# A minibinder for a halobacterial DUF433 protein

## The starting design

The target was a DUF433 domain-containing protein from Halobacteria, and the sequence used may be one domain of it.

Target sequence: MAEIVKTEGVLGGKARLDGRRIAVLDIAERVLDHGRTPEHVVDQLDITLAEVYAALAYYYEHIDEMNAARERRRERDEQLRRESKAPETIEQ

Starting binder, 91 residues: GKIIEITFENGFYRTEIKYGGLFVLILLEDKGDELVFYVEITATSEEEKKALKEFFDDPEYYDTEIKAKNKEELLKNEEFREIMEFLESLQ

All structures and binding outcomes described here came from computational prediction, and none was measured.

The binder laid its first three strands against the target helix bearing Arg76, Leu80 and Glu83. Its fourth strand, including Tyr61 to Glu65, ran past target Leu11, Gly12 and Lys14 and reached Arg72 and Arg73. The preceding acidic loop, binder Asp57 to Glu60, met target Arg21, Ile22, Arg30 and Arg36, while Glu79 and Glu82 on the binder's third helix touched target Leu11 and Arg21. Each variant was compared with the parent sequence, meaning the best design up to that point.

## The acidic loop and its surroundings

Relative to the parent sequence, D57W was predicted to make the design a far poorer binder. Binder Asp57 had hydrogen-bonded to the backbone of target Arg21 and rested against Ile22. Tryptophan lay against Arg20 and Ile22 but lacked the hydrogen bond, and the salt bridge from binder Lys53 to target Asp46 also went. Extra bulk apparently could not replace a polar link to the backbone.

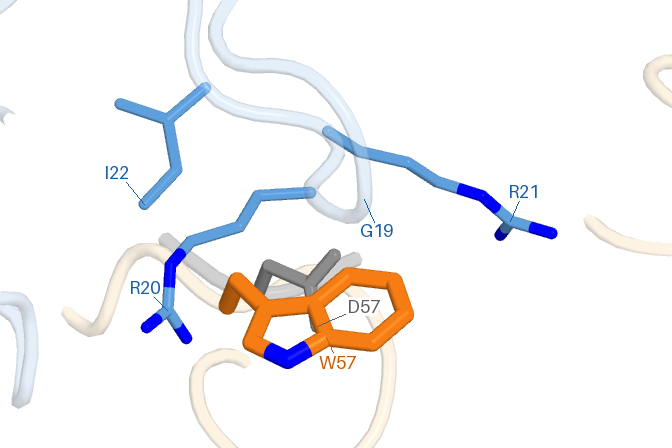
D57W beside target Arg20, Arg21 and Ile22, with the old side chain in gray, the new one in orange and target residues in blue. Each close-up shows one of several predicted models, with close polar atoms joined by dashes; the discussion ignores those that don't recur across predictions.

In the R14M/E79N/E82R variant, predicted binding was far weaker than in the parent, and no reliable pose emerged. Binder Arg14 had lain against target Glu83 and Ser84, Glu79 had hydrogen-bonded to the Leu11 backbone, and Glu82 had paired with Arg21. An arginine at 82 could have repelled that former partner, although no substitution could be singled out.

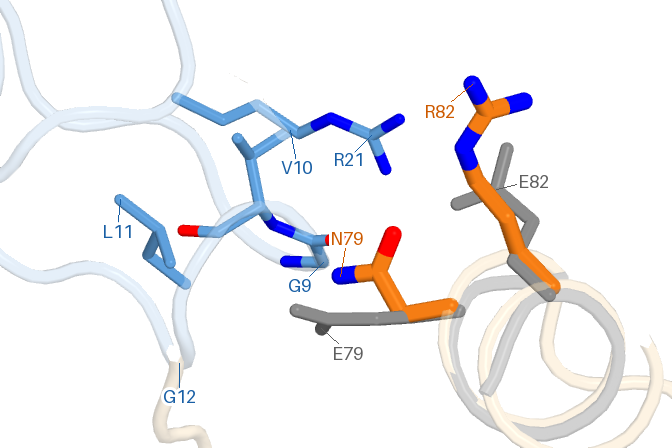
E79N and E82R near target Leu11 and Arg21, with the variant laid onto the parent's pose.

E60P/E65D/Q91R seemed to hurt predicted binding badly, and the complex could not be placed with confidence. Binder Glu60 had formed salt bridges with target Arg30 and Arg36, and Glu65 with Arg72 and Arg76, whereas Gln91 had no lasting contact. Proline removed one acid and aspartate shortened the other, so either might have loosened the hold on these arginines.

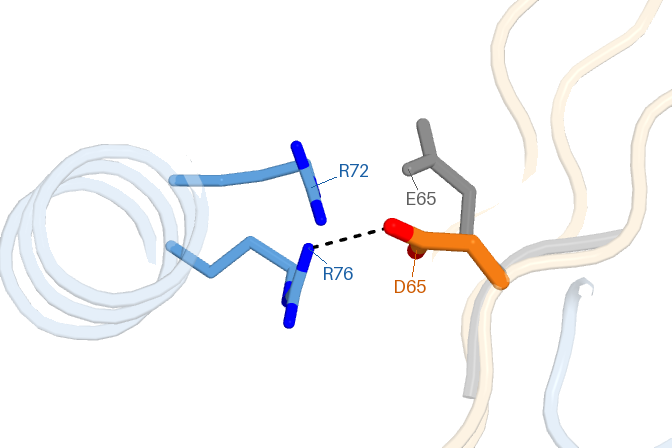
E65D with target Arg72 and Arg76.

The next substitution was D57S, and the predicted result was a decline in binding. Serine still touched target Ile22, but the hydrogen bond to the Arg21 backbone and the Lys53 salt bridge to target Asp46 were lost, and the binder shifted. A small and a large replacement had now both lost that hydrogen bond, suggesting that the aspartate helped to anchor the loop.

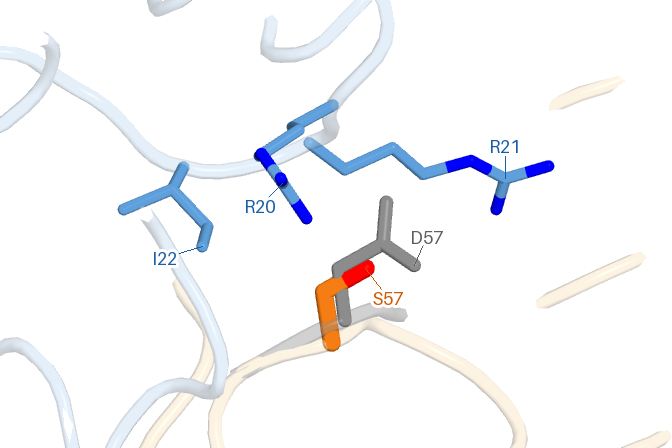
D57S with target Arg20, Arg21 and Ile22.

## The sheet facing the target helix

Compared with the parent, L25N made the design a better predicted binder. On the binder's second strand, asparagine sat against target Leu80 just as leucine had, so the contacts did not explain the gain. The bridge between binder Lys53 and target Asp46 disappeared here too, suggesting that it was dispensable. L25N was carried forward into the parent sequence.

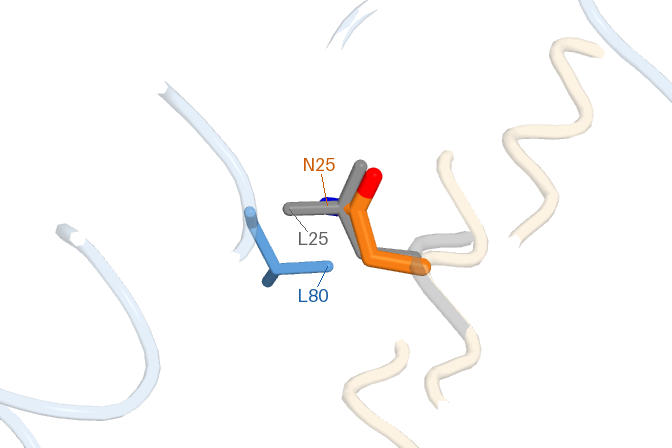
L25N with target Leu80.

With I26V/Y38I/F80A, modelled binding was about as strong as in the parent. Isoleucine took over the contact of binder Tyr38 with target Arg76, valine lost the faint touch of Ile26 on target Leu80, and binder position 80 stayed clear of the target. The pose moved, and target Arg76 exchanged binder Glu29 and Glu65 for Asp63 as its salt-bridge partner. The aromatic ring at 38 seemed unnecessary in this combination, which was not retained.

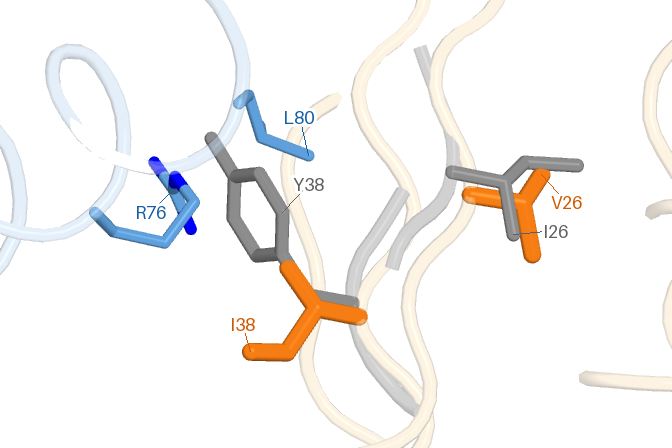
Y38I and I26V with target Arg76 and Leu80.

E16T appeared not to matter for predicted binding. Glu16, on the binder's first strand, had only grazed target Ser84 and Pro87, and threonine made no lasting contact. Binder Glu29 lost its salt bridge to target Arg76 at no evident cost, and the parent was kept.

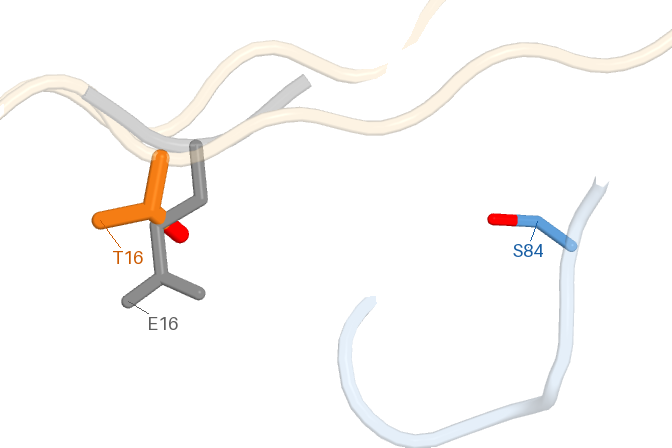
E16T with target Ser84.

The substitution E40R brought essentially no change in computed binding. On the third strand, binder Glu40 had sat unfavorably close to target Asp77. Arginine turned this into a salt bridge but approached the positive target Arg73, so it may have traded one repulsion for another. Binder Tyr61 also gained a hydrogen bond to Arg73, while Glu29 lost its pairing with target Arg76. The variant was not adopted.

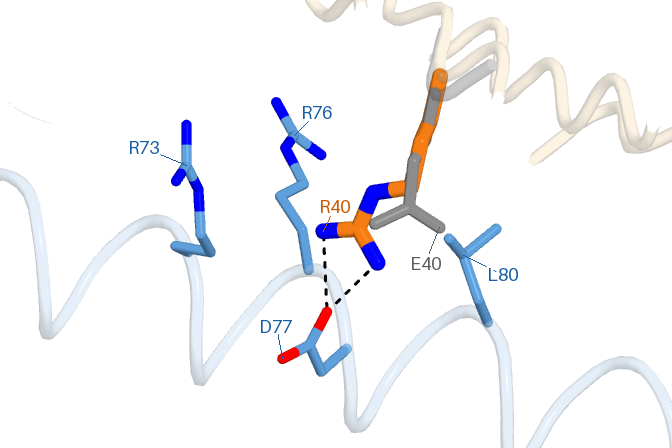
E40R among target Arg73, Arg76, Asp77 and Leu80.

Relative to the parent, T7D/R14V/T15K gave a roughly equivalent predicted binder. Valine at 14 gave up the arginine's hydrogen bond to the backbone of target Leu80 but lay against Leu80, Glu83 and Ser84. Binder Lys15 reached target Glu91, and position 7 remained out of contact. Position 14 apparently did not need its charge in this setting, and the parent stood.

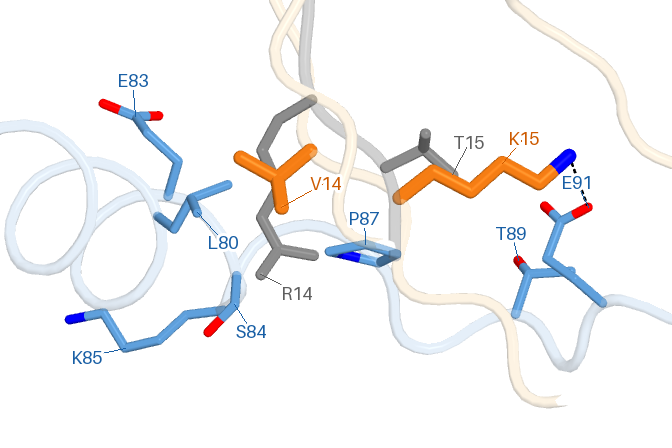
R14V and T15K with target Leu80, Glu83, Ser84 and Glu91.

## Loop position 60 and the binder's last helix

In the I6N/K53L/E60F variant, the modelled interaction was much weaker than the parent's. Phenylalanine at 60 rested on target Gln44 but could reproduce neither the glutamate's hydrogen bond to it nor its salt bridges with Arg30 and Arg36. The binder moved, and its Pro59 left target Leu45. Since binder Ile6 had no stable contact and Lys53 had only brushed the target, the lost acid was the likeliest cause, though it was not tested alone.

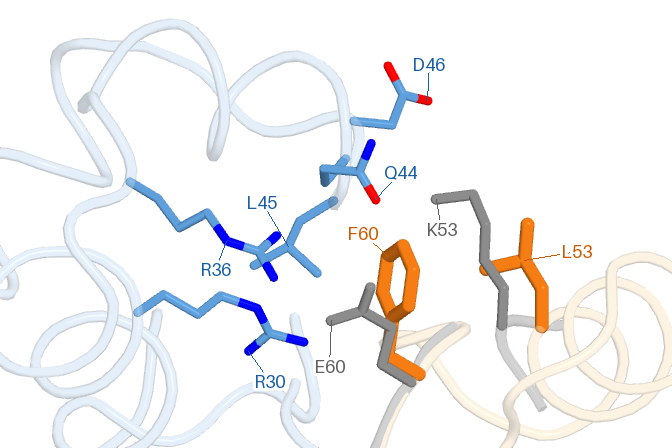
E60F and K53L with target Arg30, Arg36, Gln44 and Asp46.

E88Y seemed to have little bearing on predicted binding. Neither side chain at this position in the binder's third helix held a contact with the target. Binder Arg14 lost its hydrogen bond to the target Leu80 backbone without apparent penalty, and the substitution was dropped.

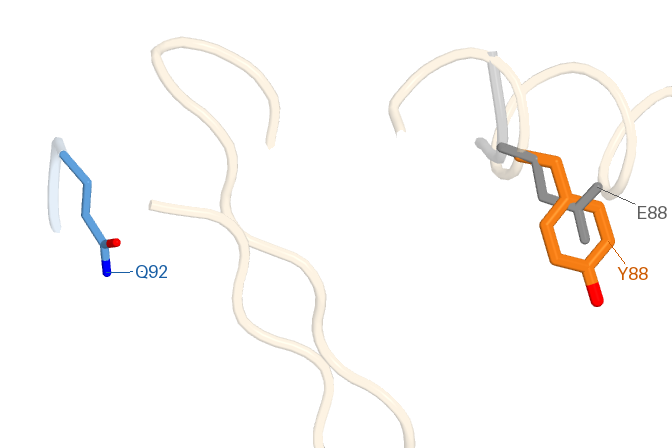
E88Y with target Gln92.

When I6A/E60Q/T64L was introduced, predicted binding declined. Glutamine at 60 preserved the hydrogen bond to target Gln44 but, being neutral, lost the salt bridges to Arg30 and Arg36. Leucine at 64 still touched target Leu11 but lacked the threonine hydroxyl that had bonded to the Gly12 backbone, and position 6 again made no contact. The pose shifted and binder Pro59 came off target Leu45. Every variant lacking Glu60 had fared worse, which pointed to its charge, although each carried other substitutions.

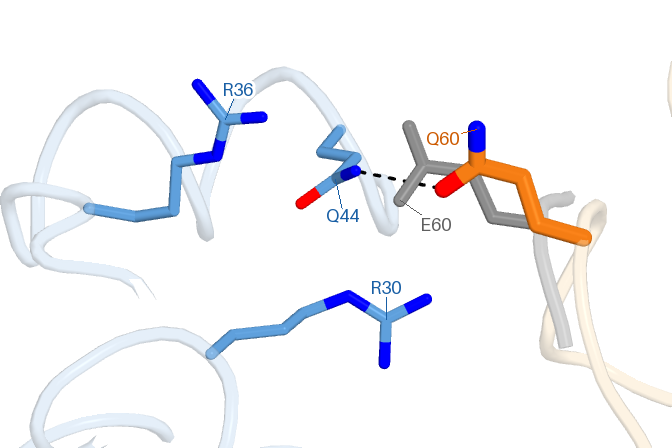
E60Q with target Arg30, Arg36 and Gln44.

## The fourth strand and its neighbors

Against the parent, E40R/Y61F/D63E made the design a better predicted binder. The longer Glu63 kept the aspartate's backbone hydrogen bond to target Lys14 and its salt bridges with Lys14 and Arg73, while escaping the nearby negative charge of Asp26. Binder Phe61 lay against Asp26 as well as Arg73, Arg40 again paired with target Asp77, and Lys53 regained target Asp46. E40R alone had been neutral, so the gain probably came from the fourth-strand substitutions or from the combination. All three were carried forward.

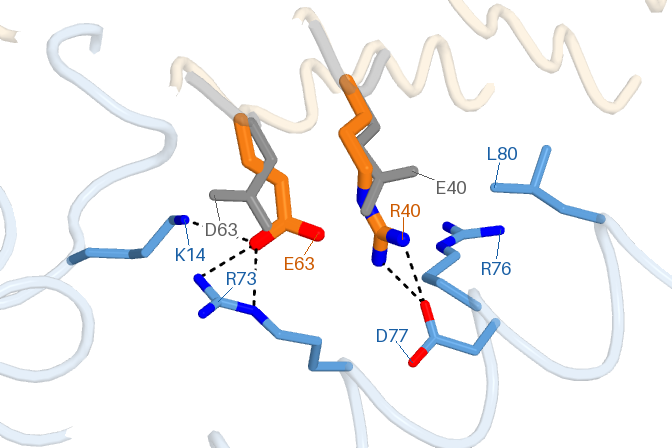
D63E and E40R with target Lys14, Arg73, Arg76 and Asp77.

For R14A/Y38H/E63Q, computed binding was far weaker than for the new parent. Gln63 hydrogen-bonded to target Lys14 through its backbone and also to Arg73, but the salt bridges to these residues were gone, and binder Phe61 left Arg73. His38 added a hydrogen bond to target Arg76, while Ala14 lost target Ser84 and formed a backbone hydrogen bond with Lys85. The new bonds apparently did not offset the losses.

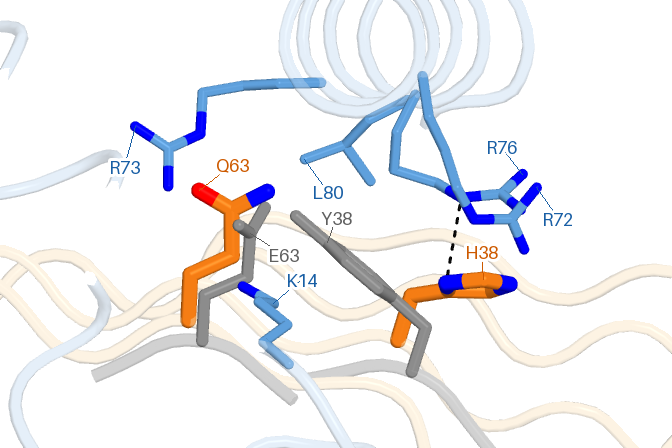
E63Q and Y38H with target Lys14, Arg73 and Arg76.

E63Q on its own appeared to hurt predicted binding. Glutamine is nearly the shape of glutamate and kept the backbone hydrogen bond to target Lys14, yet the salt bridges to Lys14 and Arg73 vanished, and binder Phe61 moved from Arg73 to target Arg30. This was the clearest sign that position 63 needed a negative charge. The drop was smaller than in the preceding variant, so R14A, Y38H or both had probably added to that loss.

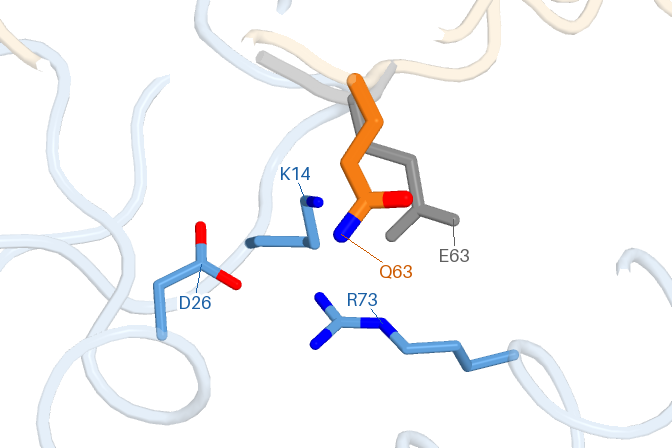
E63Q with target Lys14, Asp26 and Arg73.

## The edges of the interface

E16T was made again in the updated parent, and predicted binding was essentially unchanged. Threonine once more gave up the glutamate's glancing contacts with target Ser84 and Pro87, and binder Arg14 slipped off Ser84. Position 16 seemed peripheral in both backgrounds, and Glu16 stayed.

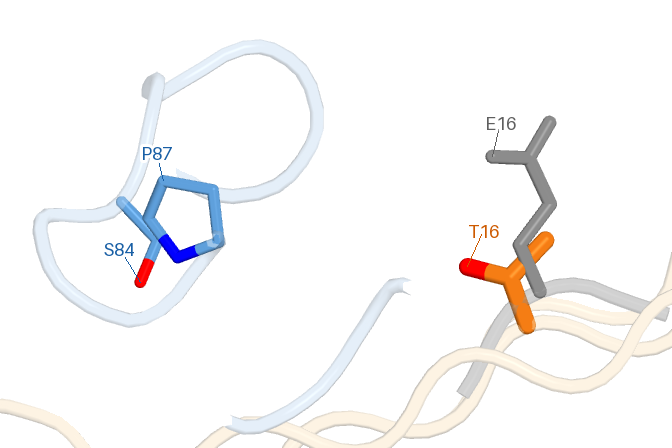
E16T with target Ser84 and Pro87.

Relative to the parent, E79I left the design an equivalent predicted binder. Binder Glu79 had rested on target Val10 and hydrogen-bonded to the Leu11 backbone, whereas isoleucine only skimmed Gly9. This backbone bond therefore seemed expendable, unlike the one at position 57. The parent was retained.

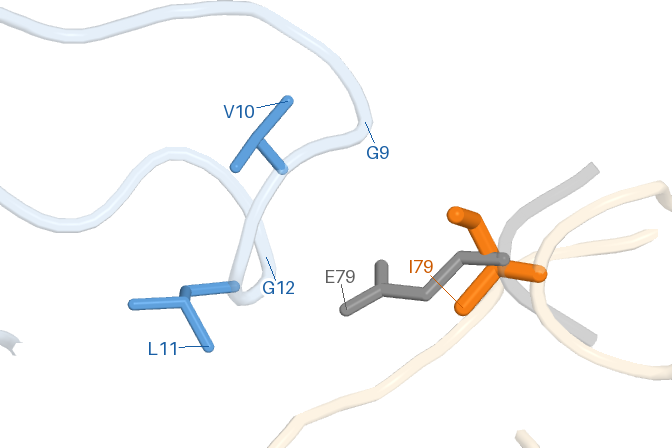
E79I beside the target loop from Gly9 to Gly12.

## Residues flanking the acidic loop and the first strand

In the F56Y/F61E/E65S variant, the binder was predicted to hold the target far more weakly than the parent did. Where Phe56 had hardly reached target Arg21, tyrosine lay against Leu11, Arg21 and Ile22 and hydrogen-bonded to Asp26 and the Arg21 backbone. However, binder Glu61 lost the ring's contacts with target Asp26 and Arg73, Ser65 lost the salt bridge to Arg76, and the pose shifted. An acid at 61 may have been repelled by Asp26, but the three effects could not be separated.

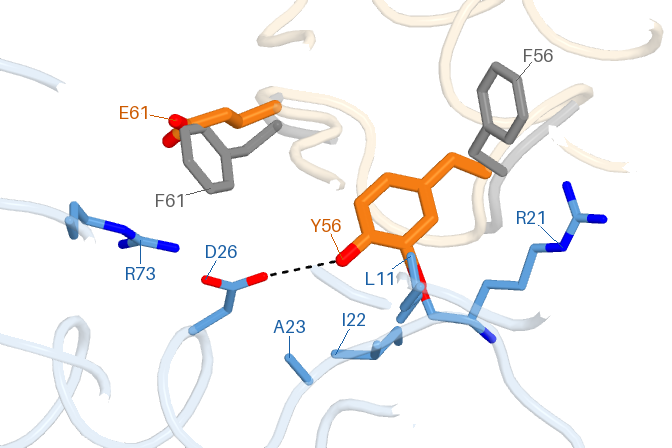
F56Y and F61E with target Leu11, Arg21, Ile22, Asp26 and Arg73.

T15Q seemed to make no difference to modelled binding. Neither threonine nor glutamine at this first-strand position maintained contact with the target, and the substitution was not kept.

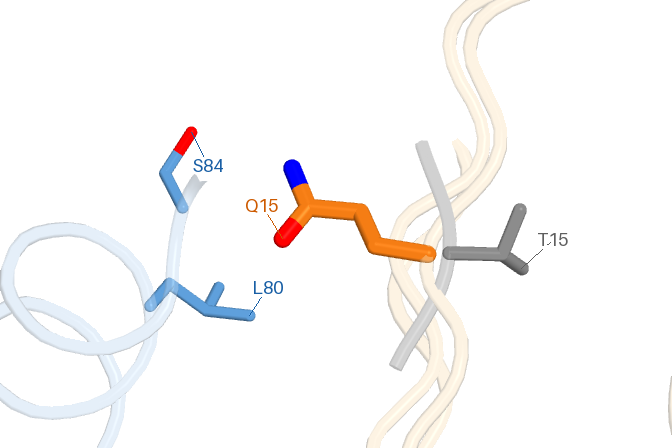
T15Q with target Leu80 and Ser84.

## The resulting complex

The best design carried L25N/E40R/Y61F/D63E. It was predicted to bind better than the starting design, and its interface was modelled with confidence.

Final binder: GKIIEITFENGFYRTEIKYGGLFVNILLEDKGDELVFYVRITATSEEEKKALKEFFDDPEFYETEIKAKNKEELLKNEEFREIMEFLESLQ

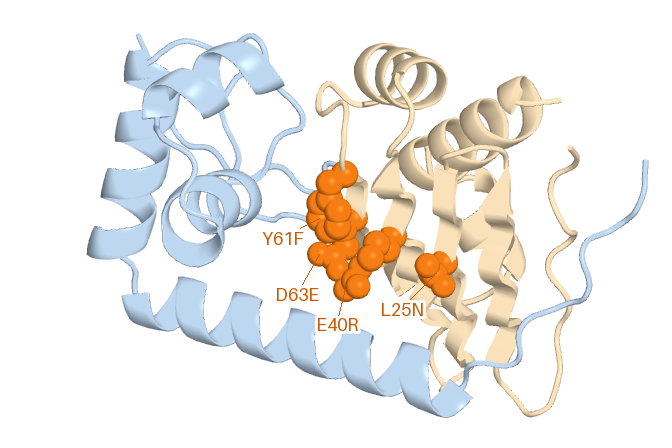
The whole final complex, with the target in pale blue, the binder in pale orange and side chains that differ from the start as orange spheres.

## What the target wants from a binder

The predictions favored a binder whose loop and fourth strand presented acids to the target's basic residues. Single substitutions gave the firmest support to Asp57, bonded to the backbone of target Arg21, and to a negative charge at 63, between target Lys14 and Arg73. The best design had glutamate there, clear of target Asp26. Combined substitutions also pointed to Glu60 against target Arg30 and Arg36 and, less firmly, to an aromatic ring at 61 against Arg73, Thr64 beside Gly12, Glu65 facing Arg76, and Glu82 facing Arg21.

On the sheet, the predictions preferred asparagine to leucine at binder position 25, next to target Leu80, for reasons the contacts left open. Position 40 accepted either charge, and positions 15, 16, 79 and 88 tolerated at least one replacement, as did 14 and 38 in some combinations.

The predictions argued chiefly against removing the acids at 57, 60 and 63. In the variants tried, neither a bulky ring nor a neutral amide stood in for them, and new contacts elsewhere did not make up for disturbing the loop and fourth strand.